The target was a putative bacterial pre-16S rRNA nuclease, or one domain of it: MLQLRVFGVDLGKKRIGAAVMDLEIGLPRPLPAINALGSLAKDAAQVAHLARIEQASAVVLGLPLMEGEETRMSSVVRRFGAEVEALGFPVRYVDESLTSAAAESAMFAAGLKSSERKKRLDSESACQILLRFKESHGE

The starting binder was a 114-residue nanobody: QVQLVESGGGLVQAGGSLRLSCAASGSTIGGYLVGWYRQAPGKQRELVAAIDHLGRTGYADSVKGRFTLSRDNAKNTVYLQMNSLKPEDTAVYYCNVLSPDSYWGQGTQVTVSS

Computed backbone of the complex, before any changes:
């Protein structure tokens, strides 16, 4: 039986934020952040491997937009997405404007101290990307 | 690491209600995404409800509208209110945080008779 589970990614230069969401539940679960290997192809292989372990059917990438416009980093994310698609995962994109701020705000409101917020920011940003994906694709 | 203990299970007739508790020790539970899972005999453990650090909730379709999560930060506890219980809800219920080093507790048995 197909059960829709999506793997969320916040692509960064040194760290890659990761989360998984069962669409039936509609809440993301953060995963340990992944260390970037300095190559989009190698990083896509890491993401595809984990997405396969989590039995995700698609990968959701955050697009870093500035006032609704794509940036140079958006081009990097799209090239990364192409690498992930080549490894067998459909890719969806969501606007990640302010997702790091939303992640920081959410962790602050939950009482996490500054040092803990820094540690979790990448994967909490991936959670925000998945929440945004849910909002744009249904109630 | 936060340690979680489940309680509140029991035997109830179909259509009845139970409230499960997930009590935390060592750390505040409010900083965590907490899931309620259930496992019936011979089946895989499944996530049925979750509450995050913002109080956002999510439910599996099989329990949506019947189960409600809430959090009481003063008591460091997450509650699962289960209404309109059905025999297919019979399982051992576990709560757990979504973190790398969490451990499964003993759970609490819920048995719904017809």
């Amino acid at each position: 039986m197909l059960q829709l589970r999506v793997f969320g990614v916040d692509l960064g230069k040194k760290r890659i934020g990761a989360a998984v969401m069962d669409l039936e539940i509609g809440l993301p679960r953060p995963l340990p952040a992944i260390n970037a290997l300095g190559s989009l192809a190698k990083d896509a292989a890491q993401v595809a491997h984990l997405a396969r372990i989590e039995q995700a059917s698609a990968v959701v990438l955050g697009l870093p937009l500035m006032e609704g416009e794509e940036t140079r980093m958006s081009s990097v994310v799209r090239r990364f997405g192409a690498e992930v698609e080549a490894l067998g995962f459909p890719v969806r994109y969501v606007d990640e404007s302010l997702t790091s701020a939303a992640a920081e705000s959410a962790m602050f409101a939950a009482g996490l101290k500054s040092s803990e917020r820094k540690k979790r920011l990448d994967s909490e940003s991936a959670c925000q990307i998945l929440l945004r994906f849910k909002e744009s694709h249904g109630e | 690491q936060v340690q979680l203990v489940e309680s509140g299970g029991g035997l109830v007739q179909a259509g009845g209600s139970l409230r499960l508790s997930c009590a935390a020790s060592g750390s505040t539970i409010g900083g965590y995404l907490v899931g309620w899972y259930r496992q019936a005999p011979g089946k895989q453990r499944e996530l049925v409800a979750a509450i995050d650090h913002l109080g956002r909730t999510g439910y599996a379709d099989s329990v949506k509208g019947r189960f409600t999560l809430s959090r009481d930060n003063a008591k460091n506890t997450v509650y699962l209110q289960m209404n309109s219980l059905k025999p297919e809800d019979t399982a051992v219920y576990y709560c757990n945080v979504l973190s790398p080093d969490s451990y499964w507790g003993q759970g609490t048995q819920v048995t719904v008779s017809s």

The site comprised a target loop running from E24 to P32 and helical surfaces bearing A106, A110 and E124. On the loop, binder L33 (CDR1) and L98 (CDR3) lay against R29, while framework L47 covered I25. Framework D61 met target E24 through packing and a backbone hydrogen bond, despite their like charges. In CDR2, H53 and L54 both rested on target A106, and H53 also touched A110 and hydrogen-bonded to E124.

Numbering is sequential along each chain and follows no antibody scheme. All structures and effects on binding described here were computed, not measured. Each candidate was built from the best design so far, called the template, and compared with it.

## Candidate 1: I51V/D52R

Two CDR2 residues that only grazed target L27 were swapped together. The candidate ranked worse and was set aside. It could not be placed reliably on the target, so contacts offered no explanation. Replacing a short acid with a long base was the more drastic change, but neither swap was isolated.

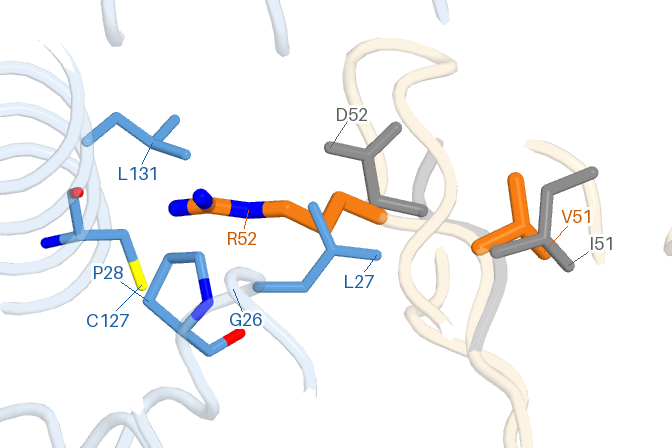
I51V/D52R is overlaid on the template's pose near target L27, P28 and L131, with old side chains in gray, new ones in orange and target residues in blue. Here and below, any dashes link polar atoms that lie close in one sampled model; the description keeps to bonds found in a majority of the models.

## Candidate 2: G58Y

An aromatic ring was added at CDR2 G58, which had brushed target I25 and L27. The predicted effect was neutral, and the template stayed. Y58 lay against target L4, L23 and E24 in a different pose, suggesting that the ring exchanged one arrangement for another of similar merit.

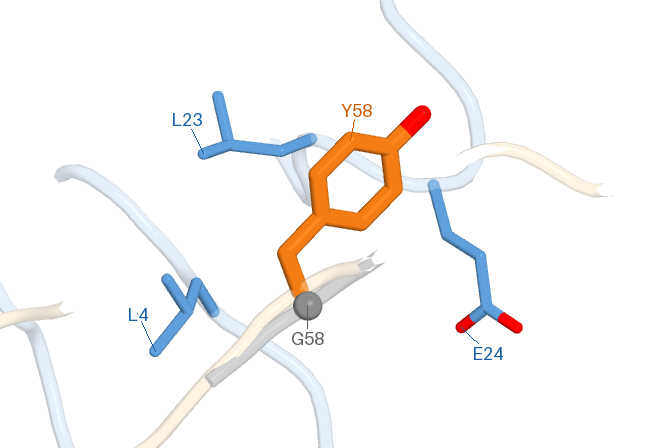
G58Y is shown beside target L4, L23 and E24, with the old binder laid onto the new pose.

## Candidate 3: L33V/R56K

Binder L33 had rested on target R29, while R56 in CDR2 had only marginal contact with L27, Q128 and L131. Swapping both had a negative predicted effect, and neither change was kept. No dependable pose emerged. Valine may have been too short to support the aliphatic stem of R29, although the lysine could also have been responsible.

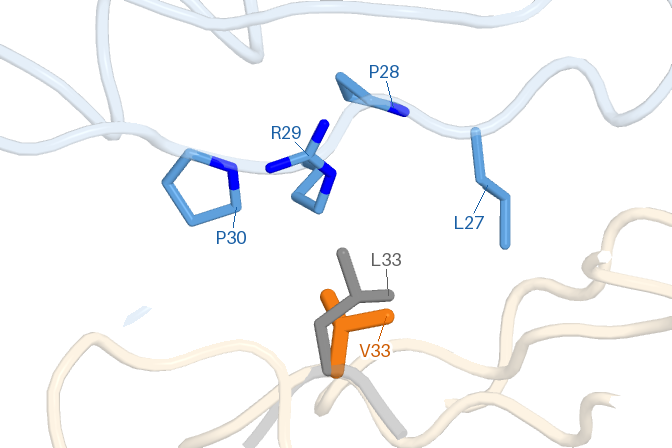
L33V is overlaid on the template's pose beside target L27, P28, R29 and P30.

## Candidate 4: I51L

Binder I51, at the edge of contact with target L27, became its isomer leucine. The ranking was essentially unchanged, so isoleucine remained. The swap moved a branch point while preserving size and hydrophobicity, but the pose was too uncertain to interpret.

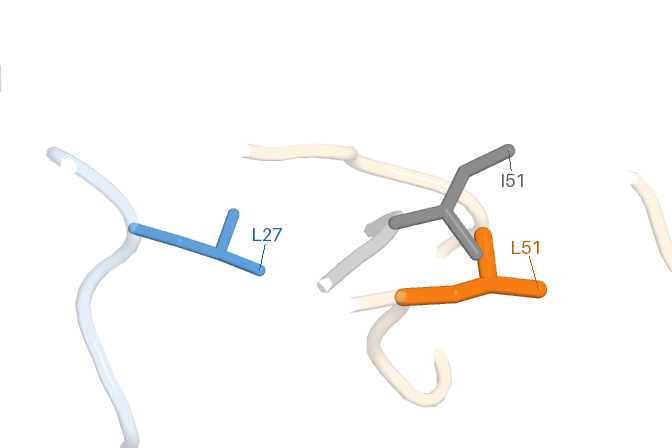
I51L is shown next to target L27.

## Candidate 5: G31Y/L98S

In CDR1, G31 had skimmed target A110, L112 and R120; in CDR3, L98 had leaned on R29. This candidate ranked far better and became the template.

Y31 packed against target G111 and L112 and made a backbone hydrogen bond to R120. S98 kept the contact with target R29 and added P30. Its CDR3 neighbours also engaged: S99 formed a backbone hydrogen bond to target R120, and P100 settled against P30 and S123. Tyrosine plausibly filled space that glycine had left empty, while the smaller serine may have let CDR3 approach more closely. The gain could not be divided between the two swaps.

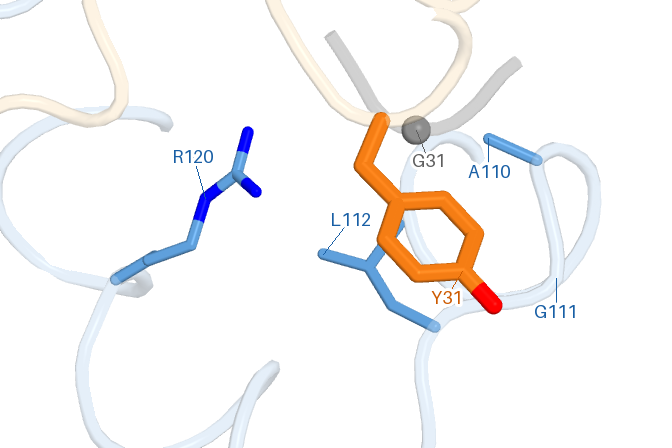
G31Y is shown with target A110, G111, L112 and R120.

## Candidate 6: Y59F

This swap removed the hydroxyl from CDR2 Y59, which lightly touched target E24 and I25. It made no appreciable difference to the ranking and was not adopted. F59 kept the same faint contacts, so the hydroxyl probably contributed little.

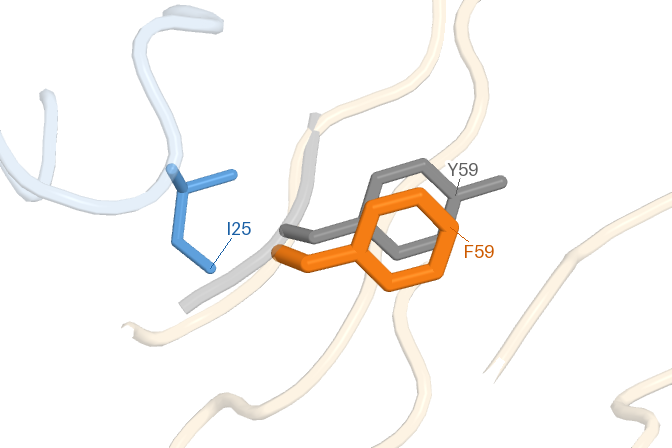
Y59F is shown beside target I25.

## Candidate 7: P100V

Valine replaced binder P100, which sat against target P30, L31, P32 and S123. The predicted effect was negative, and proline was retained. V100 reached only P32. Binder S98 lost target P30, S99 lost its backbone bond to R120, and H53 exchanged packing on A110 for a hydrogen bond to E124. Proline's ring likely both fitted this surface and held the neighbouring CDR3 backbone in position.

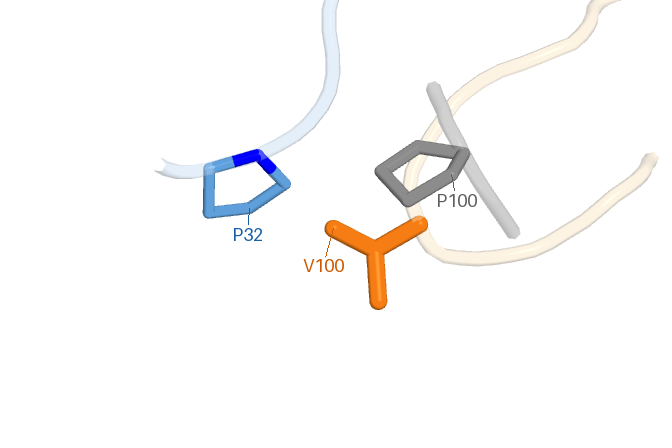
P100V is shown near target P32, with the old binder laid onto the new pose.

## Candidate 8: D52T/Y59L

Both binder residues were peripheral, with D52 just reaching target L27 and Y59 just reaching E24 and I25. The pair ranked far worse and was discarded. Without a trustworthy pose, the cause remained unclear. Either original residue may have helped shape CDR2 despite making little direct contact.

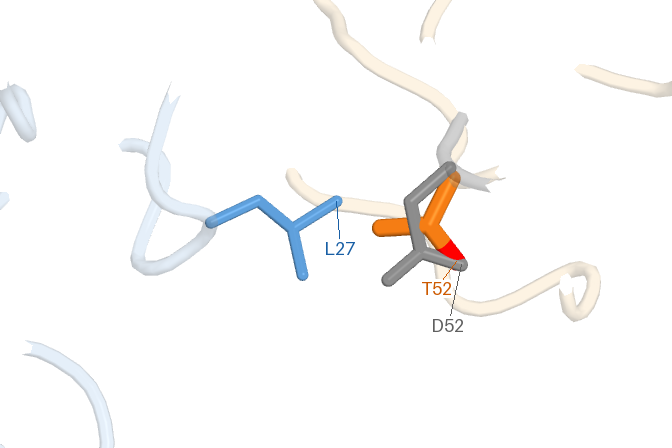
D52T is overlaid on the template's pose next to target L27.

## Candidate 9: D52Y

Binder D52, with its glancing contact to target L27, was swapped alone for tyrosine. The predicted effect was strongly negative, and aspartate stayed.

Y52 packed against target L27, E124, C127 and L131 and hydrogen-bonded to the backbone of P28, but the pose shifted. Binder L47 moved from target I25 to L27, H53 moved from A110 to M107, L33 gained P30, and D61 lost its backbone bond to E24. The bulky ring apparently made its contacts by displacing the binder from a more favorable arrangement.

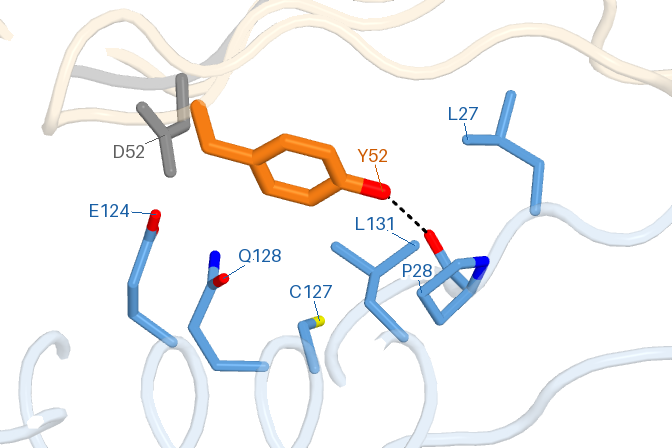
D52Y is shown among target L27, P28, E124, C127 and L131, with the old binder laid onto the new pose.

## Candidate 10: G58L/Y59W

Two adjacent binder residues were enlarged: G58, which grazed target I25 and L27, and Y59, which grazed E24 and I25. The result ranked worse and was dropped. In a different pose, L58 lay on target G26 and L27, while W59 found no consistent partner. Both candidates with a large residue at 58 thus changed pose, hinting at limited room there, though this loss could not be assigned to either swap.

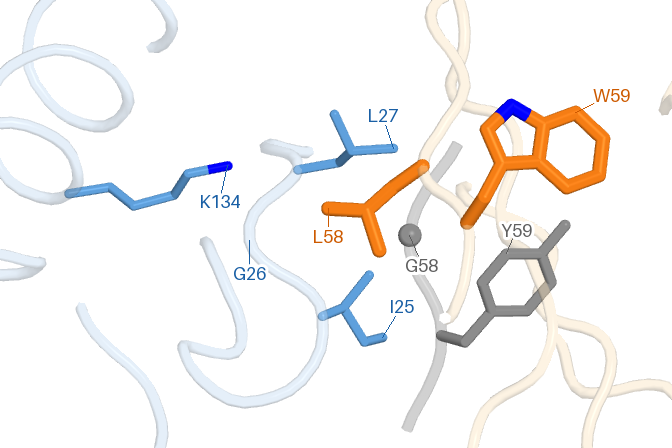
G58L/Y59W is shown with target I25, G26, L27 and K134.

## Candidate 11: S98E

Binder S98, nestled against target R29 and P30, became a negatively charged glutamate. A large negative effect was predicted, leaving the template unchanged. E98 formed a salt bridge with R29 but no longer touched P30. Binder P100 also lost P30, S99 lost its backbone bond to target R120, and L54 replaced H53 on target A110. The charge pair evidently did not compensate for disturbing the close fit of CDR3.

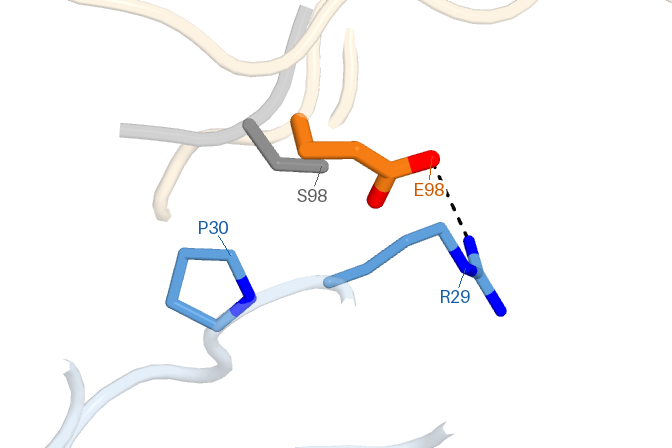
S98E is shown beside target R29 and P30.

## Candidate 12: I51L

The leucine swap recurred, now on the template carrying G31Y/L98S, where I51 still only brushed target L27. The candidate ranked better and was carried forward. L51 remained just as marginal, but binder R56 now packed against L27. The benefit may therefore have been indirect, through a small adjustment of CDR2. Because the same swap had been neutral in the starting design, its value seemed to depend on the rest of the interface.

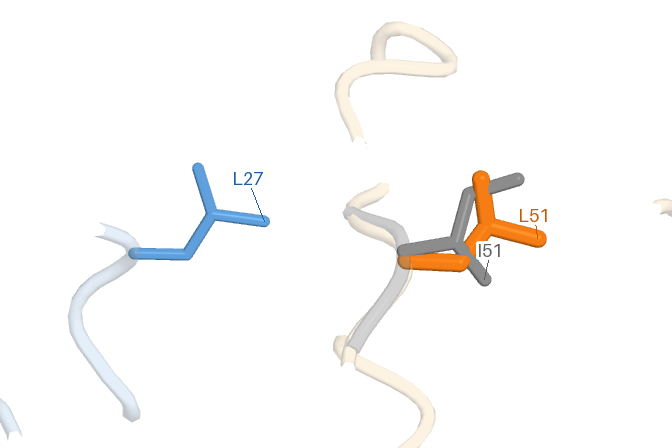
I51L is shown alongside target L27.

## Candidate 13: Y59R/P100L

Binder Y59 had slight contact with target E24 and I25, whereas P100 was seated on P30, L31, P32 and S123. Together the swaps ranked far worse, and neither was retained.

R59 stayed peripheral, and L100 left the proline's site for target K119 and R120. Binder L33 gained target L27, but R56 lost it, and the hydrogen bonds from Y31 to target R120 and from framework Y37 to R29 disappeared. In light of P100V, removing proline was a likely cause, although R59 may have contributed.

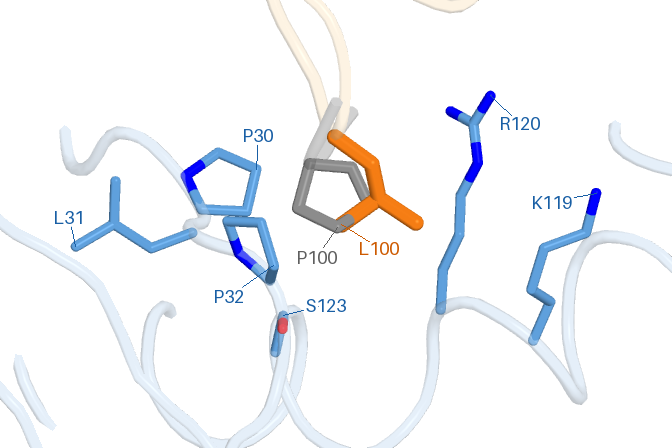
P100L is shown with target P30, L31, P32, K119, R120 and S123.

## Candidate 14: L54T

Smaller, polar threonine replaced binder L54, which rested on target A106. The candidate ranked about level with the template, so leucine was kept. T54 scarcely reached A106, but binder H53 took up that contact and Y31 gained a hydrogen bond to the backbone of target G111. These changes may have offset one another.

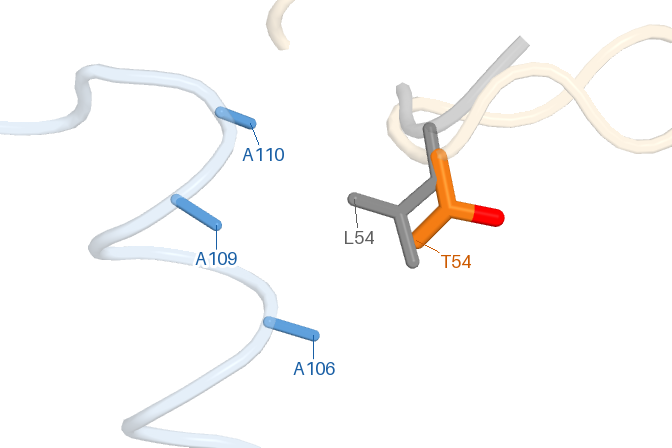
L54T is shown beside target A106, A109 and A110.

## Candidate 15: H53Q

Binder H53, which lay against target A110 in this template, became glutamine. The predicted effect was positive, and the swap joined the template. Q53 hydrogen-bonded to target E124, and binder L54 gained contact with A109. The flexible amide may have reached the carboxylate while letting its neighbour settle on the helix. Histidine had also bonded to E124 in some earlier models, so the bond alone was probably not the whole explanation.

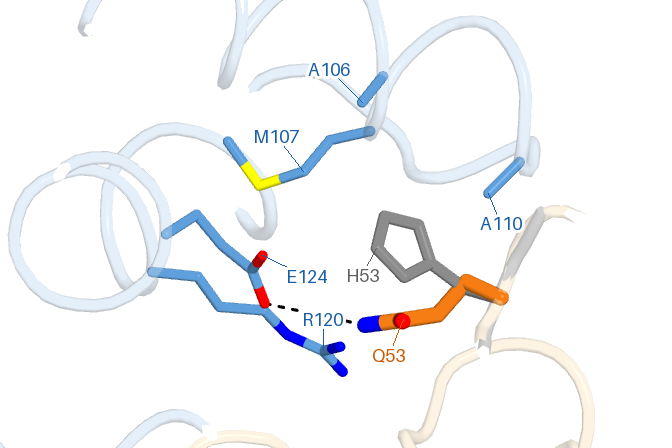
H53Q is shown with target A106, M107, A110, R120 and E124.

## Candidate 16: S98E/P100K

Opposite charges were introduced in CDR3, where S98 had contacted target R29 and P30, and P100 had contacted P30, L31, P32 and S123. The candidate ranked far worse and was not kept. Its placement was too uncertain to assign contacts, but the result agreed with the earlier losses from S98E and from replacing proline.

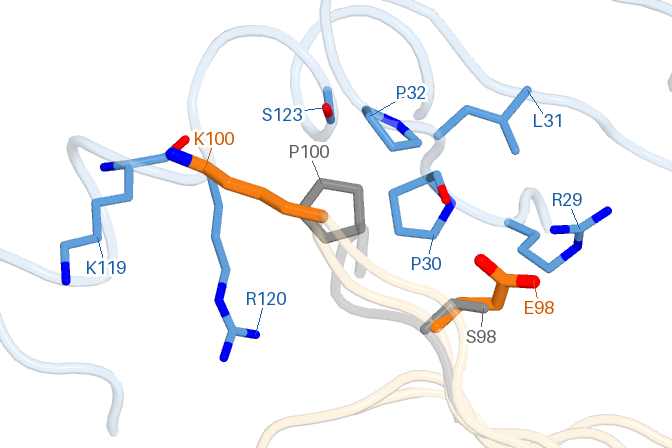
S98E/P100K is overlaid on the template's pose near target R29, P30, P32, R120 and S123.

## The resulting design

The best design carried G31Y/I51L/H53Q/L98S, ranked far better than the start and had a confidently predicted interface. Its sequence was: QVQLVESGGGLVQAGGSLRLSCAASGSTIGYYLVGWYRQAPGKQRELVAALDQLGRTGYADSVKGRFTLSRDNAKNTVYLQMNSLKPEDTAVYYCNVSSPDSYWGQGTQVTVSS

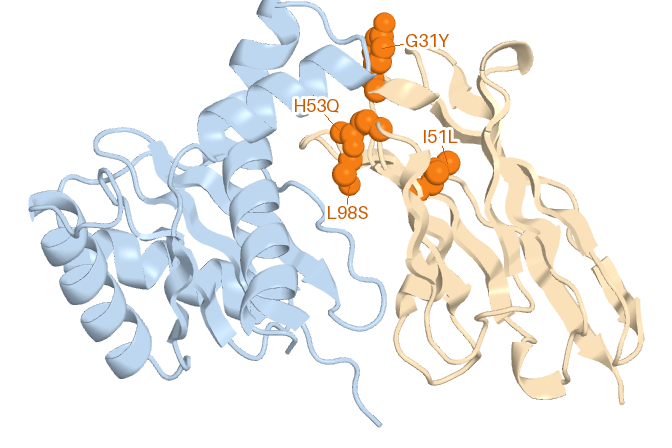
The whole final complex is shown with the target in pale blue, the binder in pale orange and side chains that differ from the start as orange spheres.

The predictions favored a compact CDR3 lying across the target's R29 to P32 loop and the helix bearing R120 and S123. This meant a small serine at binder position 98, a backbone hydrogen bond from 99 to R120, and proline at 100. They also favored tyrosine at 31 against target G111 and L112, though its benefit was seen only together with S98. In CDR2, they preferred leucine at 51, the short aspartate at 52 against target L27, and glutamine at 53 as a hydrogen-bond partner for E124. Binder L54 covered the helical alanines A106, A109 and A110, although threonine had been tolerated there. Binder L33 and Y37 on target R29, L47 on I25, and D61 on E24 completed the interface.

The predictions disfavored replacing P100, placing glutamate at 98 or putting a bulky ring at 52, and enlarging 58 or altering 59 brought no gain. In these models, a new salt bridge or extra packing did not pay when it displaced the existing contacts and backbone hydrogen bonds.